Side-chain swaps in a minibinder against Flavobacteriales DinB

The target was the damage-inducible protein DinB from a Flavobacteriales bacterium.

Target sequence: MNYLRQFQYNEEIIGRYIDVLNDHPESPEMVKSQISHLLNALDMWVNRIEGSQSNTDVWQVHKPAQLHDLNQKCHNAIFHLLEIGNLRKLHTYENSKGETYRNTLDEVLTHLIIHSAHHRAQISMAWSEVEITPPVCDFIFWARDKNR

Starting binder sequence: SDDEEDDEMQERMEEALFELYDRFMEQIDRGEISLEELRRIWEALISGLEEMLAAADSEHLRNIVVMLMLMVADMAASLYRDHAEVRQSQ

Structure prediction before any mutation:
């Protein structure tokens, strides 16, 4: 898996979703909450891997003006983990119930990519239902790039 | 090898997904498919890929299935966008 390329794409595409949200303040509340949740999940997992405390609640809804900075911050942290991290290293963390789990960095990064793509599709569906045009997704480039 | 067979499977599935995407684009242009029908079809594809992921017995196969899941999600997003554009142009 070429995670650097995947998260470069992820940052670019999420940025396009943020741009559409900023252009459409009439967007459904579900769209606003899901864009924030997508970014909060990135922040939460980065902090779990780094052993640090998250600055955001997973359910926090951010002001639209904050979203681009948060997107950049989360992805810069992921790029740092890719530069210095070990994909096979197990990271131990606790859920909100105090239960202990262990995942490799590889498993966390895979989860984040899938989680992000899933929420992007749900947001695009919600915008399409109210006739707001969702962002262009470059699936052709993504899907046909055999050099990954 | 098993990796070569999995790579061939990936290529065939990608080709099938592109053919499916093109057919749905035609149906969208003709007004023959709703957003709800598109959602159900792409959710079924994701569910099938989730089953393949759970059954994957190698890192190589797992990575292929993850890539197909990402492709499916972005294709769905693109079809939802195209559907909205066709409705707005009418």

All structures and binding outcomes described here were predicted by computation, and none came from an experiment.

Step 1. The starting design served as the template for M67W/E85T, both in binder helix 3, where M67 rested against target M1 and E85 against target T133. The model rated this variant less likely to bind, and it was dropped. It could not be placed reliably on the target, so there were no new contacts to interpret. Tryptophan may have been too bulky, but either swap could have been responsible.

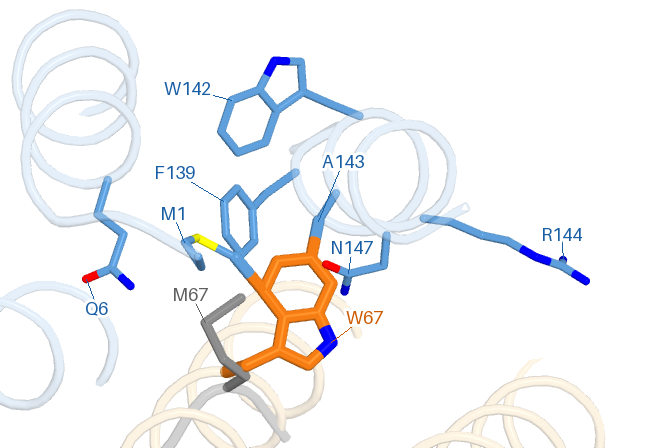
M67W, with the old side chain in gray, the new one in orange and target residues, including M1, Q6 and F139, in blue. Dashes in these pictures mark polar contacts in a single prediction; the discussion ignores those that don't recur across predictions.

Step 2. D74N removed the charge from a helix 3 aspartate that hydrogen-bonded to target Y9 and formed a salt bridge with target R120. Predicted binding was about as likely as before, and the template kept D74. The asparagine lay against target C137 and F139 instead, while binder E59 lost its salt bridge to target R88. The new packing may have offset the lost polar interactions.

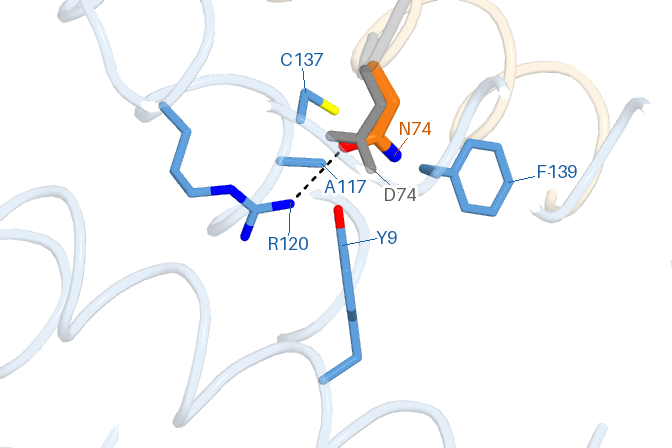
D74N beside target Y9, R120, C137 and F139.

Step 3. I64V shortened a helix 3 residue that had no consistent contact with DinB. The model saw essentially no change in the chance of binding, so I64 stayed. Valine did not engage the target either, which probably explained why this conservative swap mattered so little.

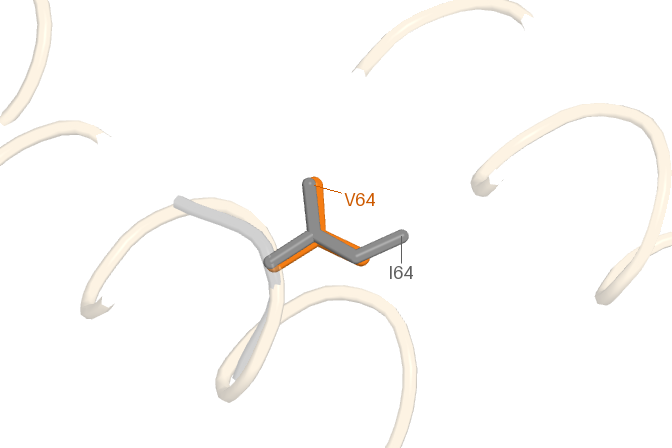
I64V, with no target residue near enough to be drawn.

Step 4. R81V replaced a helix 3 arginine that lay along target loop residues T133, P134 and V136 and hydrogen-bonded to the P134 backbone. By the model, the variant was far less likely to bind, and it was discarded. No dependable bound arrangement emerged. A short, branched valine has neither arginine's reach nor its side-chain hydrogen-bond donors, so the hold on this loop was probably lost.

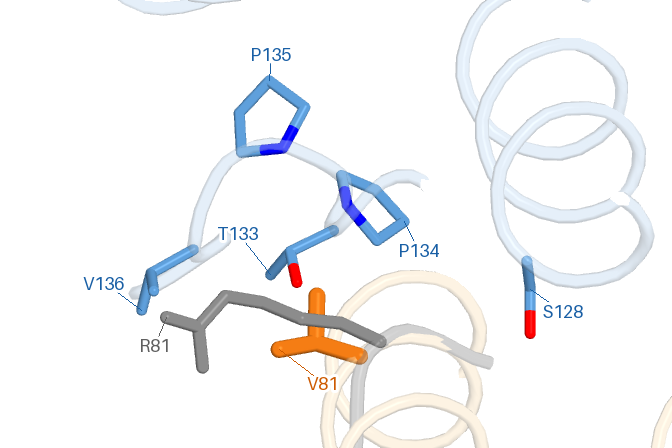
R81V next to target T133, P134, P135 and V136.

Step 5. A84V enlarged an alanine near the end of helix 3 that touched target S128. Binding became far more likely in the model, and this variant became the template. Valine kept the S128 contact and also reached target E131 and T133. Its extra methyl groups probably filled spare room where the target helix gave way to a loop. That apparently outweighed the contacts lost by binder E59, E85 and Q88 with target R88, T133 and E131, respectively.

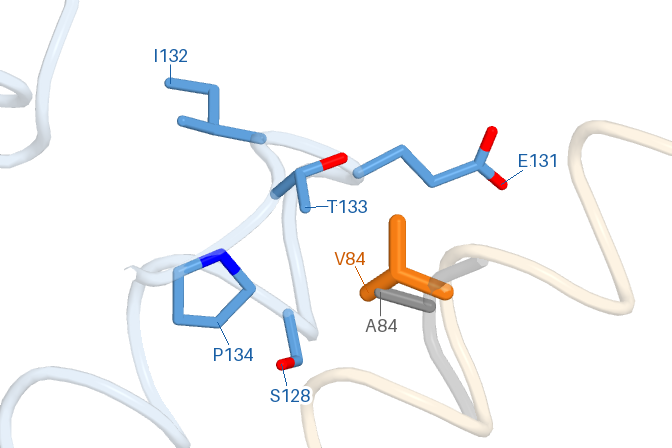
A84V among target S128, E131, I132 and T133.

Step 6. F18D/E36I changed helices 1 and 2 together. Binder F18 had leaned on target I140, while E36 only grazed target M125. The pair left the design far less likely to bind, by the model, and was not kept. D18 formed a salt bridge with target R144, I36 found no lasting partner, and binder L35 lost contact with target M125. An exposed charge pair may have been poor compensation for hydrophobic packing, although neither swap was tested alone.

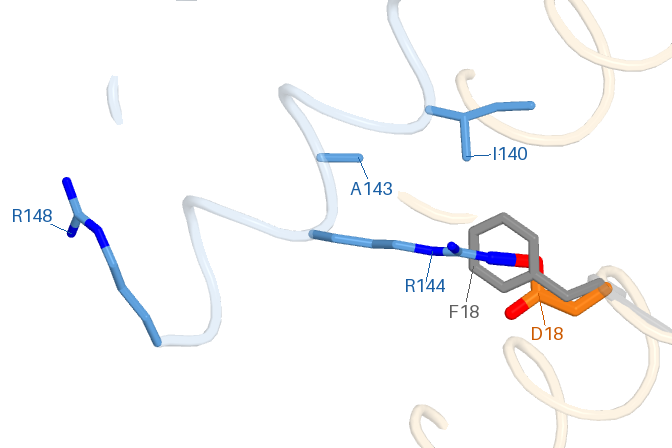
F18D near target I140, A143, R144 and R148.

Step 7. In L35K/R62Q, the helix 2 leucine had nestled against target M125, S128 and E129, and the helix 3 arginine had made a salt bridge to target D106 and a hydrogen bond to T110. The modelled likelihood of binding fell sharply, so the template stood. K35 paired with target E131 and hydrogen-bonded to the S128 backbone, which lost its bond to binder Y80. Q62 made no regular contact. Despite some gains elsewhere, giving up the leucine's packing, the arginine's polar bonds or both seemed costly.

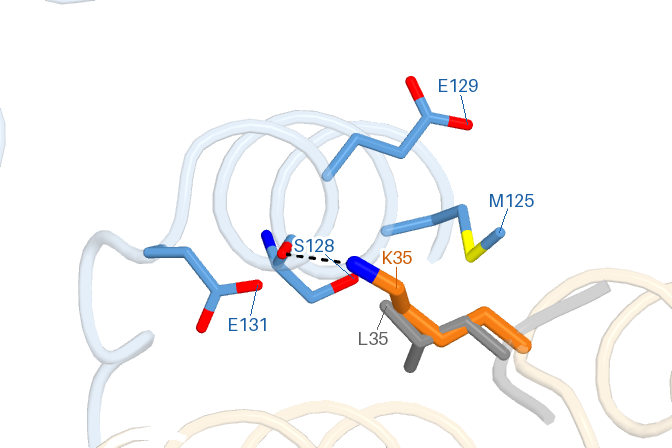
L35K with target M125, S128, E129 and E131.

Step 8. R81Y put an aromatic ring in place of the arginine that ran along target T133, P134 and V136. The model judged it far less likely to bind, and R81 was retained. The complex was too uncertain to read contacts from. With valine also unfavorable, size alone seemed insufficient, and the loop probably suited a flexible side chain able to donate a hydrogen bond to its backbone.

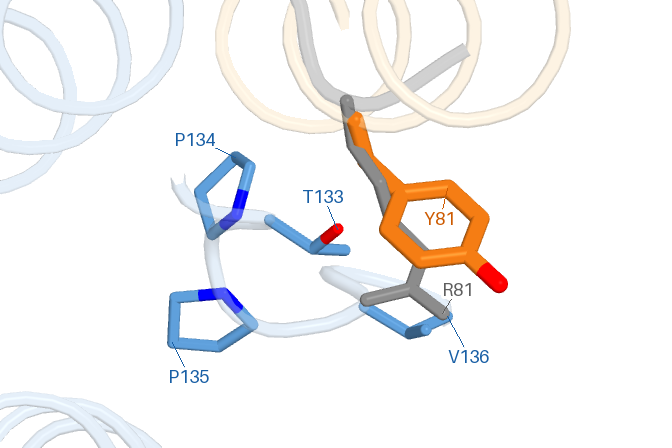
R81Y alongside target residues T133 to V136.

Step 9. F18R/R39F exchanged the helix 1 phenylalanine on target I140 and the helix 2 arginine on target M125. This design also came out far less likely to bind in the prediction and was set aside. F39 still met M125, but R18 only brushed I140, and binder M67 and D74 lost contact with target M1 and F139, respectively. Removing the ring from I140 was a plausible cause shared with step 6, though a second swap clouded both cases.

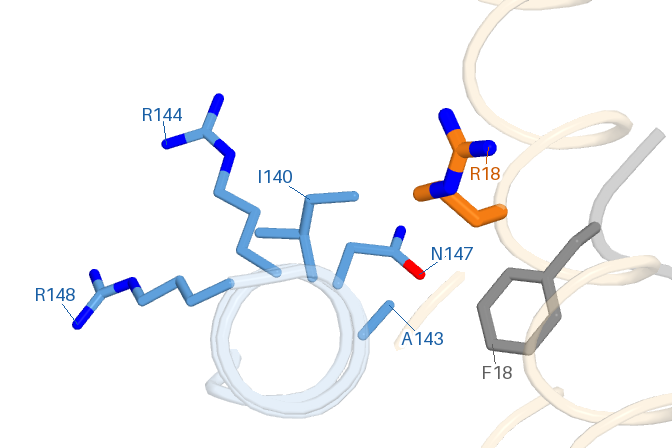
F18R near target I140, R144, N147 and R148.

Step 10. N63K/V66A altered the early part of helix 3, where N63 touched target M1 and V66 sat against target M1, T110 and I114. The model found the result more likely to bind, and both swaps entered the template. K63 kept the M1 contact and added a salt bridge to target D106. A66 touched only I114, and binder M67 slipped off M1. Better charge matching or relief of crowding could have helped, but this step could not separate them.

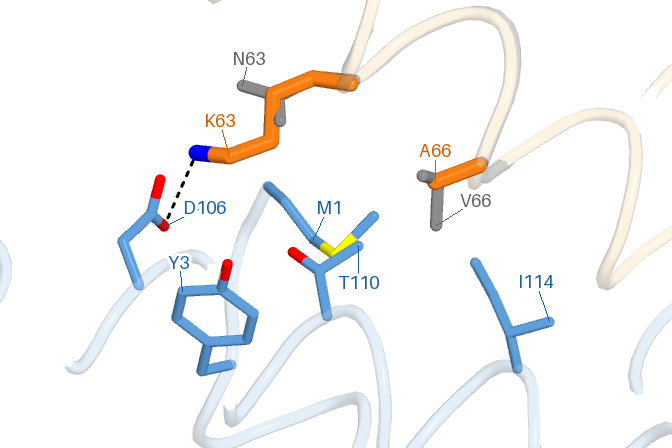
N63K and V66A with target M1, D106, T110 and I114.

Step 11. A77V/Q88K came next, both in helix 3. A77 had lightly contacted target Y17, A121, S124 and C137, and Q88 had hydrogen-bonded to the backbone of target E131. Binding was predicted to be less likely, and neither swap was carried forward. V77 pressed more closely on A121, S124 and C137, while K88 kept the backbone bond and added one to target T133. However, binder Y80 lost its hydrogen bond to target S128, suggesting that the added bulk may have nudged the helix out of position.

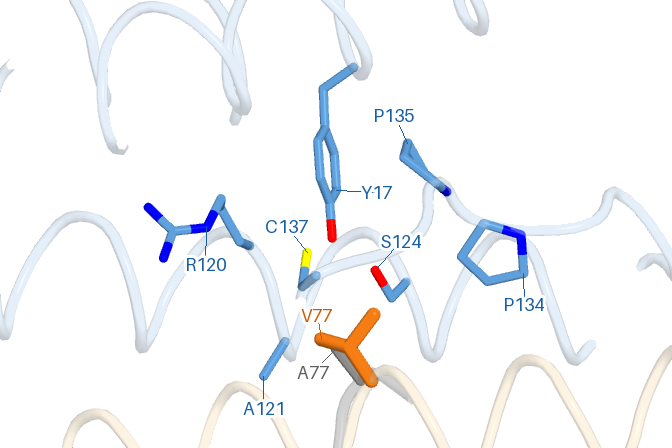
A77V surrounded by target Y17, A121, S124 and C137.

Step 12. R81Q/Q88K changed two residues that bonded to the target loop's backbone, R81 at P134 and Q88 at E131. By the model, the chance of binding dropped steeply, and the template was unchanged. Q81 still touched target T133 and P134 but lost V136 and the backbone bond, while K88 bonded to T133 instead of E131. Given the single swaps in steps 4 and 8, losing the arginine was the likelier cause, though Q88K may have contributed.

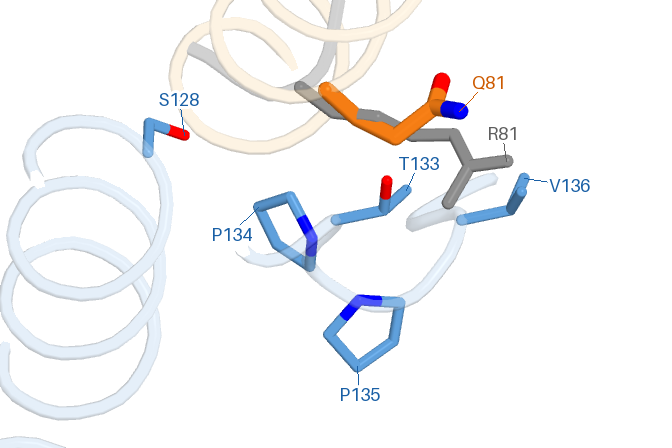
R81Q beside target S128, T133, P134 and V136.

Step 13. R39Y/E85H replaced the helix 2 arginine lying against target M125 and a helix 3 glutamate that skimmed target T133. The variant was rejected as far less likely to bind in the model. Y39 still contacted M125, H85 had no persistent partner, and binder M67 regained target M1. These contacts did not explain so large a drop.

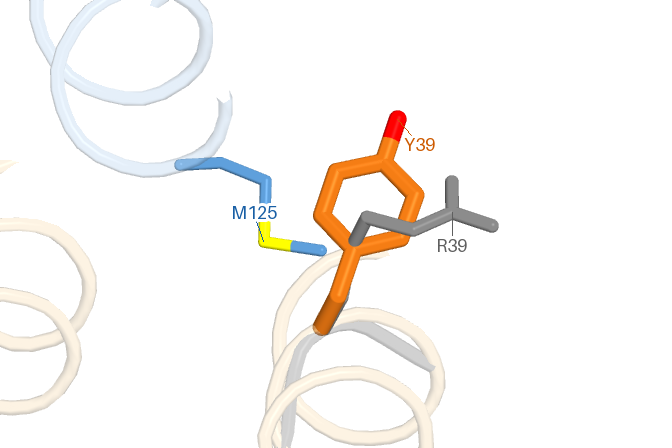
R39Y next to target M125.

Step 14. K63E reversed the charge of the binder lysine that touched target M1 and paired with target D106. The model made binding less likely, so K63 remained. Glutamate preserved the M1 contact but placed a negative charge close to D106. Repulsion between the two carboxylates was the simplest explanation.

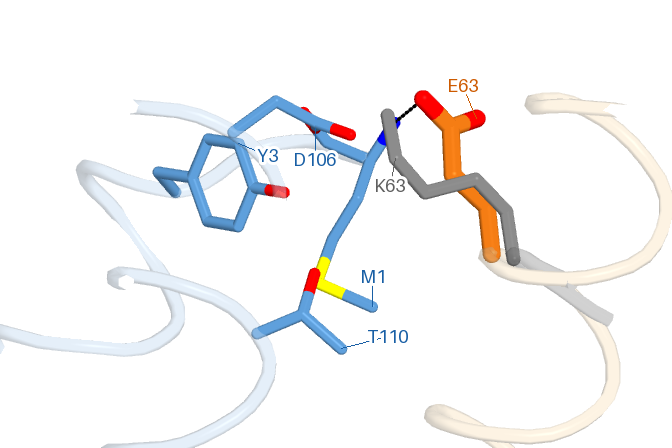
K63E near target M1, Y3, D106 and T110.

Step 15. W42Y swapped a helix 2 tryptophan that had no stable contact with the target. The design was more likely to bind, by the model, and became the new template. Tyrosine settled against target H118 and A121 and hydrogen-bonded to H118. The gain could have come from those contacts, from removing a bulky ring that fitted poorly, or from both.

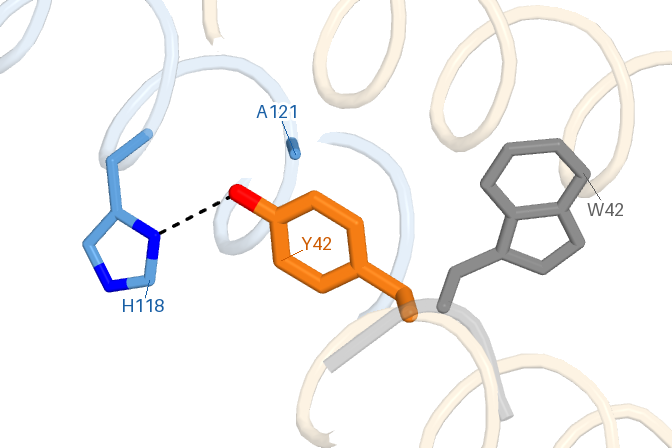
W42Y with target H118 and A121.

Step 16. E14A/Y42E replaced a helix 1 glutamate that had no regular target partner in this template, along with the tyrosine on target H118 and A121. The predicted likelihood of binding stayed about level, and the template kept E14 and Y42. A14 met target A143, whereas E42 lost H118 and only grazed A121. Several other contacts shifted as well. Either E14A compensated for the loss, or the benefit at position 42 owed more to removing tryptophan than to tyrosine's hydrogen bond.

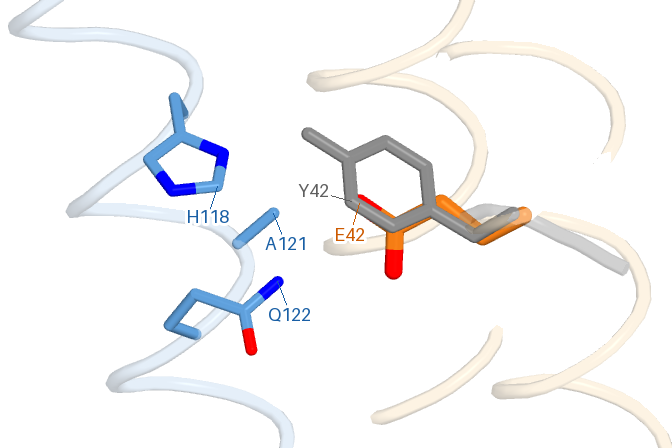
Y42E beside target H118, A121 and Q122.

Step 17. K63S shortened the binder lysine that formed the salt bridge to target D106. In the model the variant was about equally likely to bind, and it was not adopted. Serine made only glancing contact with target M1, so the bridge appeared dispensable. Together with step 14, this suggested that avoiding a negative charge mattered more than supplying a positive one.

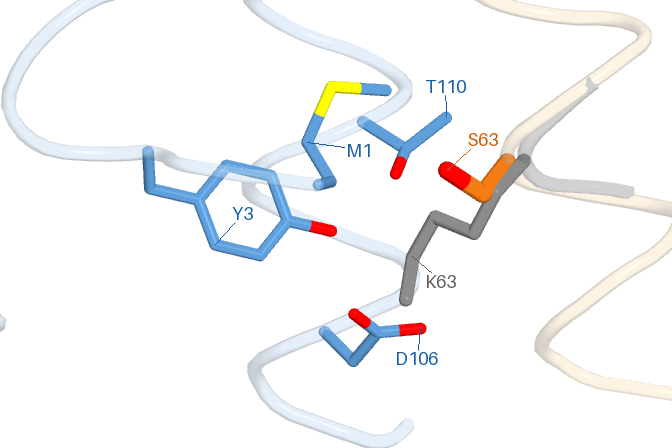
K63S with target M1, Y3, D106 and T110.

Step 18. A73I enlarged an alanine in the middle of helix 3 that sat directly against target A117. The model rated binding far less likely, and A73 stayed. Isoleucine contacted both A117 and target H118, while binder Y42 lost its packing against H118. The helices probably approached too closely here to accept a large branched side chain.

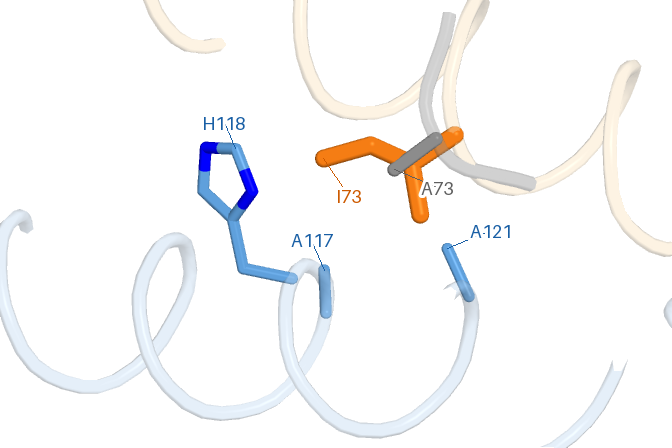
A73I facing target A117, H118 and A121.

The best design overall was the template from step 15, carrying W42Y/N63K/V66A/A84V. By the model it was far more likely to bind than the starting design, and its interface was predicted with confidence.

Final binder sequence: SDDEEDDEMQERMEEALFELYDRFMEQIDRGEISLEELRRIYEALISGLEEMLAAADSEHLRKIVAMLMLMVADMAASLYRDHVEVRQSQ

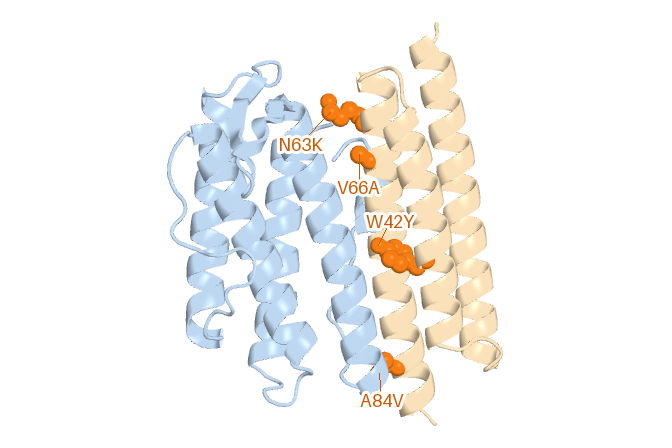
The whole final complex, with the target in pale blue, the binder in pale orange and the side chains that differ from the start as orange spheres.

The predictions favored a binder whose helix 3 fitted closely against target S128 and the loop from E131 to V136. The clearest preferences were valine at binder position 84, which gave the largest gain, and arginine at 81, which reached the loop backbone. Where helix 3 crossed target I114, A117 and A121, small side chains did well. Alanine was strongly preferred to isoleucine at binder position 73, while the support for alanine at 66 and 77 came only from paired swaps.

Around that core, the predictions favored keeping binder F18 on target I140, binder L35 and R39 on target M125, and binder R62 near target D106, again on evidence from pairs. Tyrosine was preferred to tryptophan at binder position 42, although its hydrogen bond was not shown to be necessary, and lysine or serine both served at 63. The changes to avoid were replacing binder R81, adding bulk opposite target A117, putting an acid at binder position 63 and, less certainly, introducing charges at 18 and 35 or aromatic rings at 39.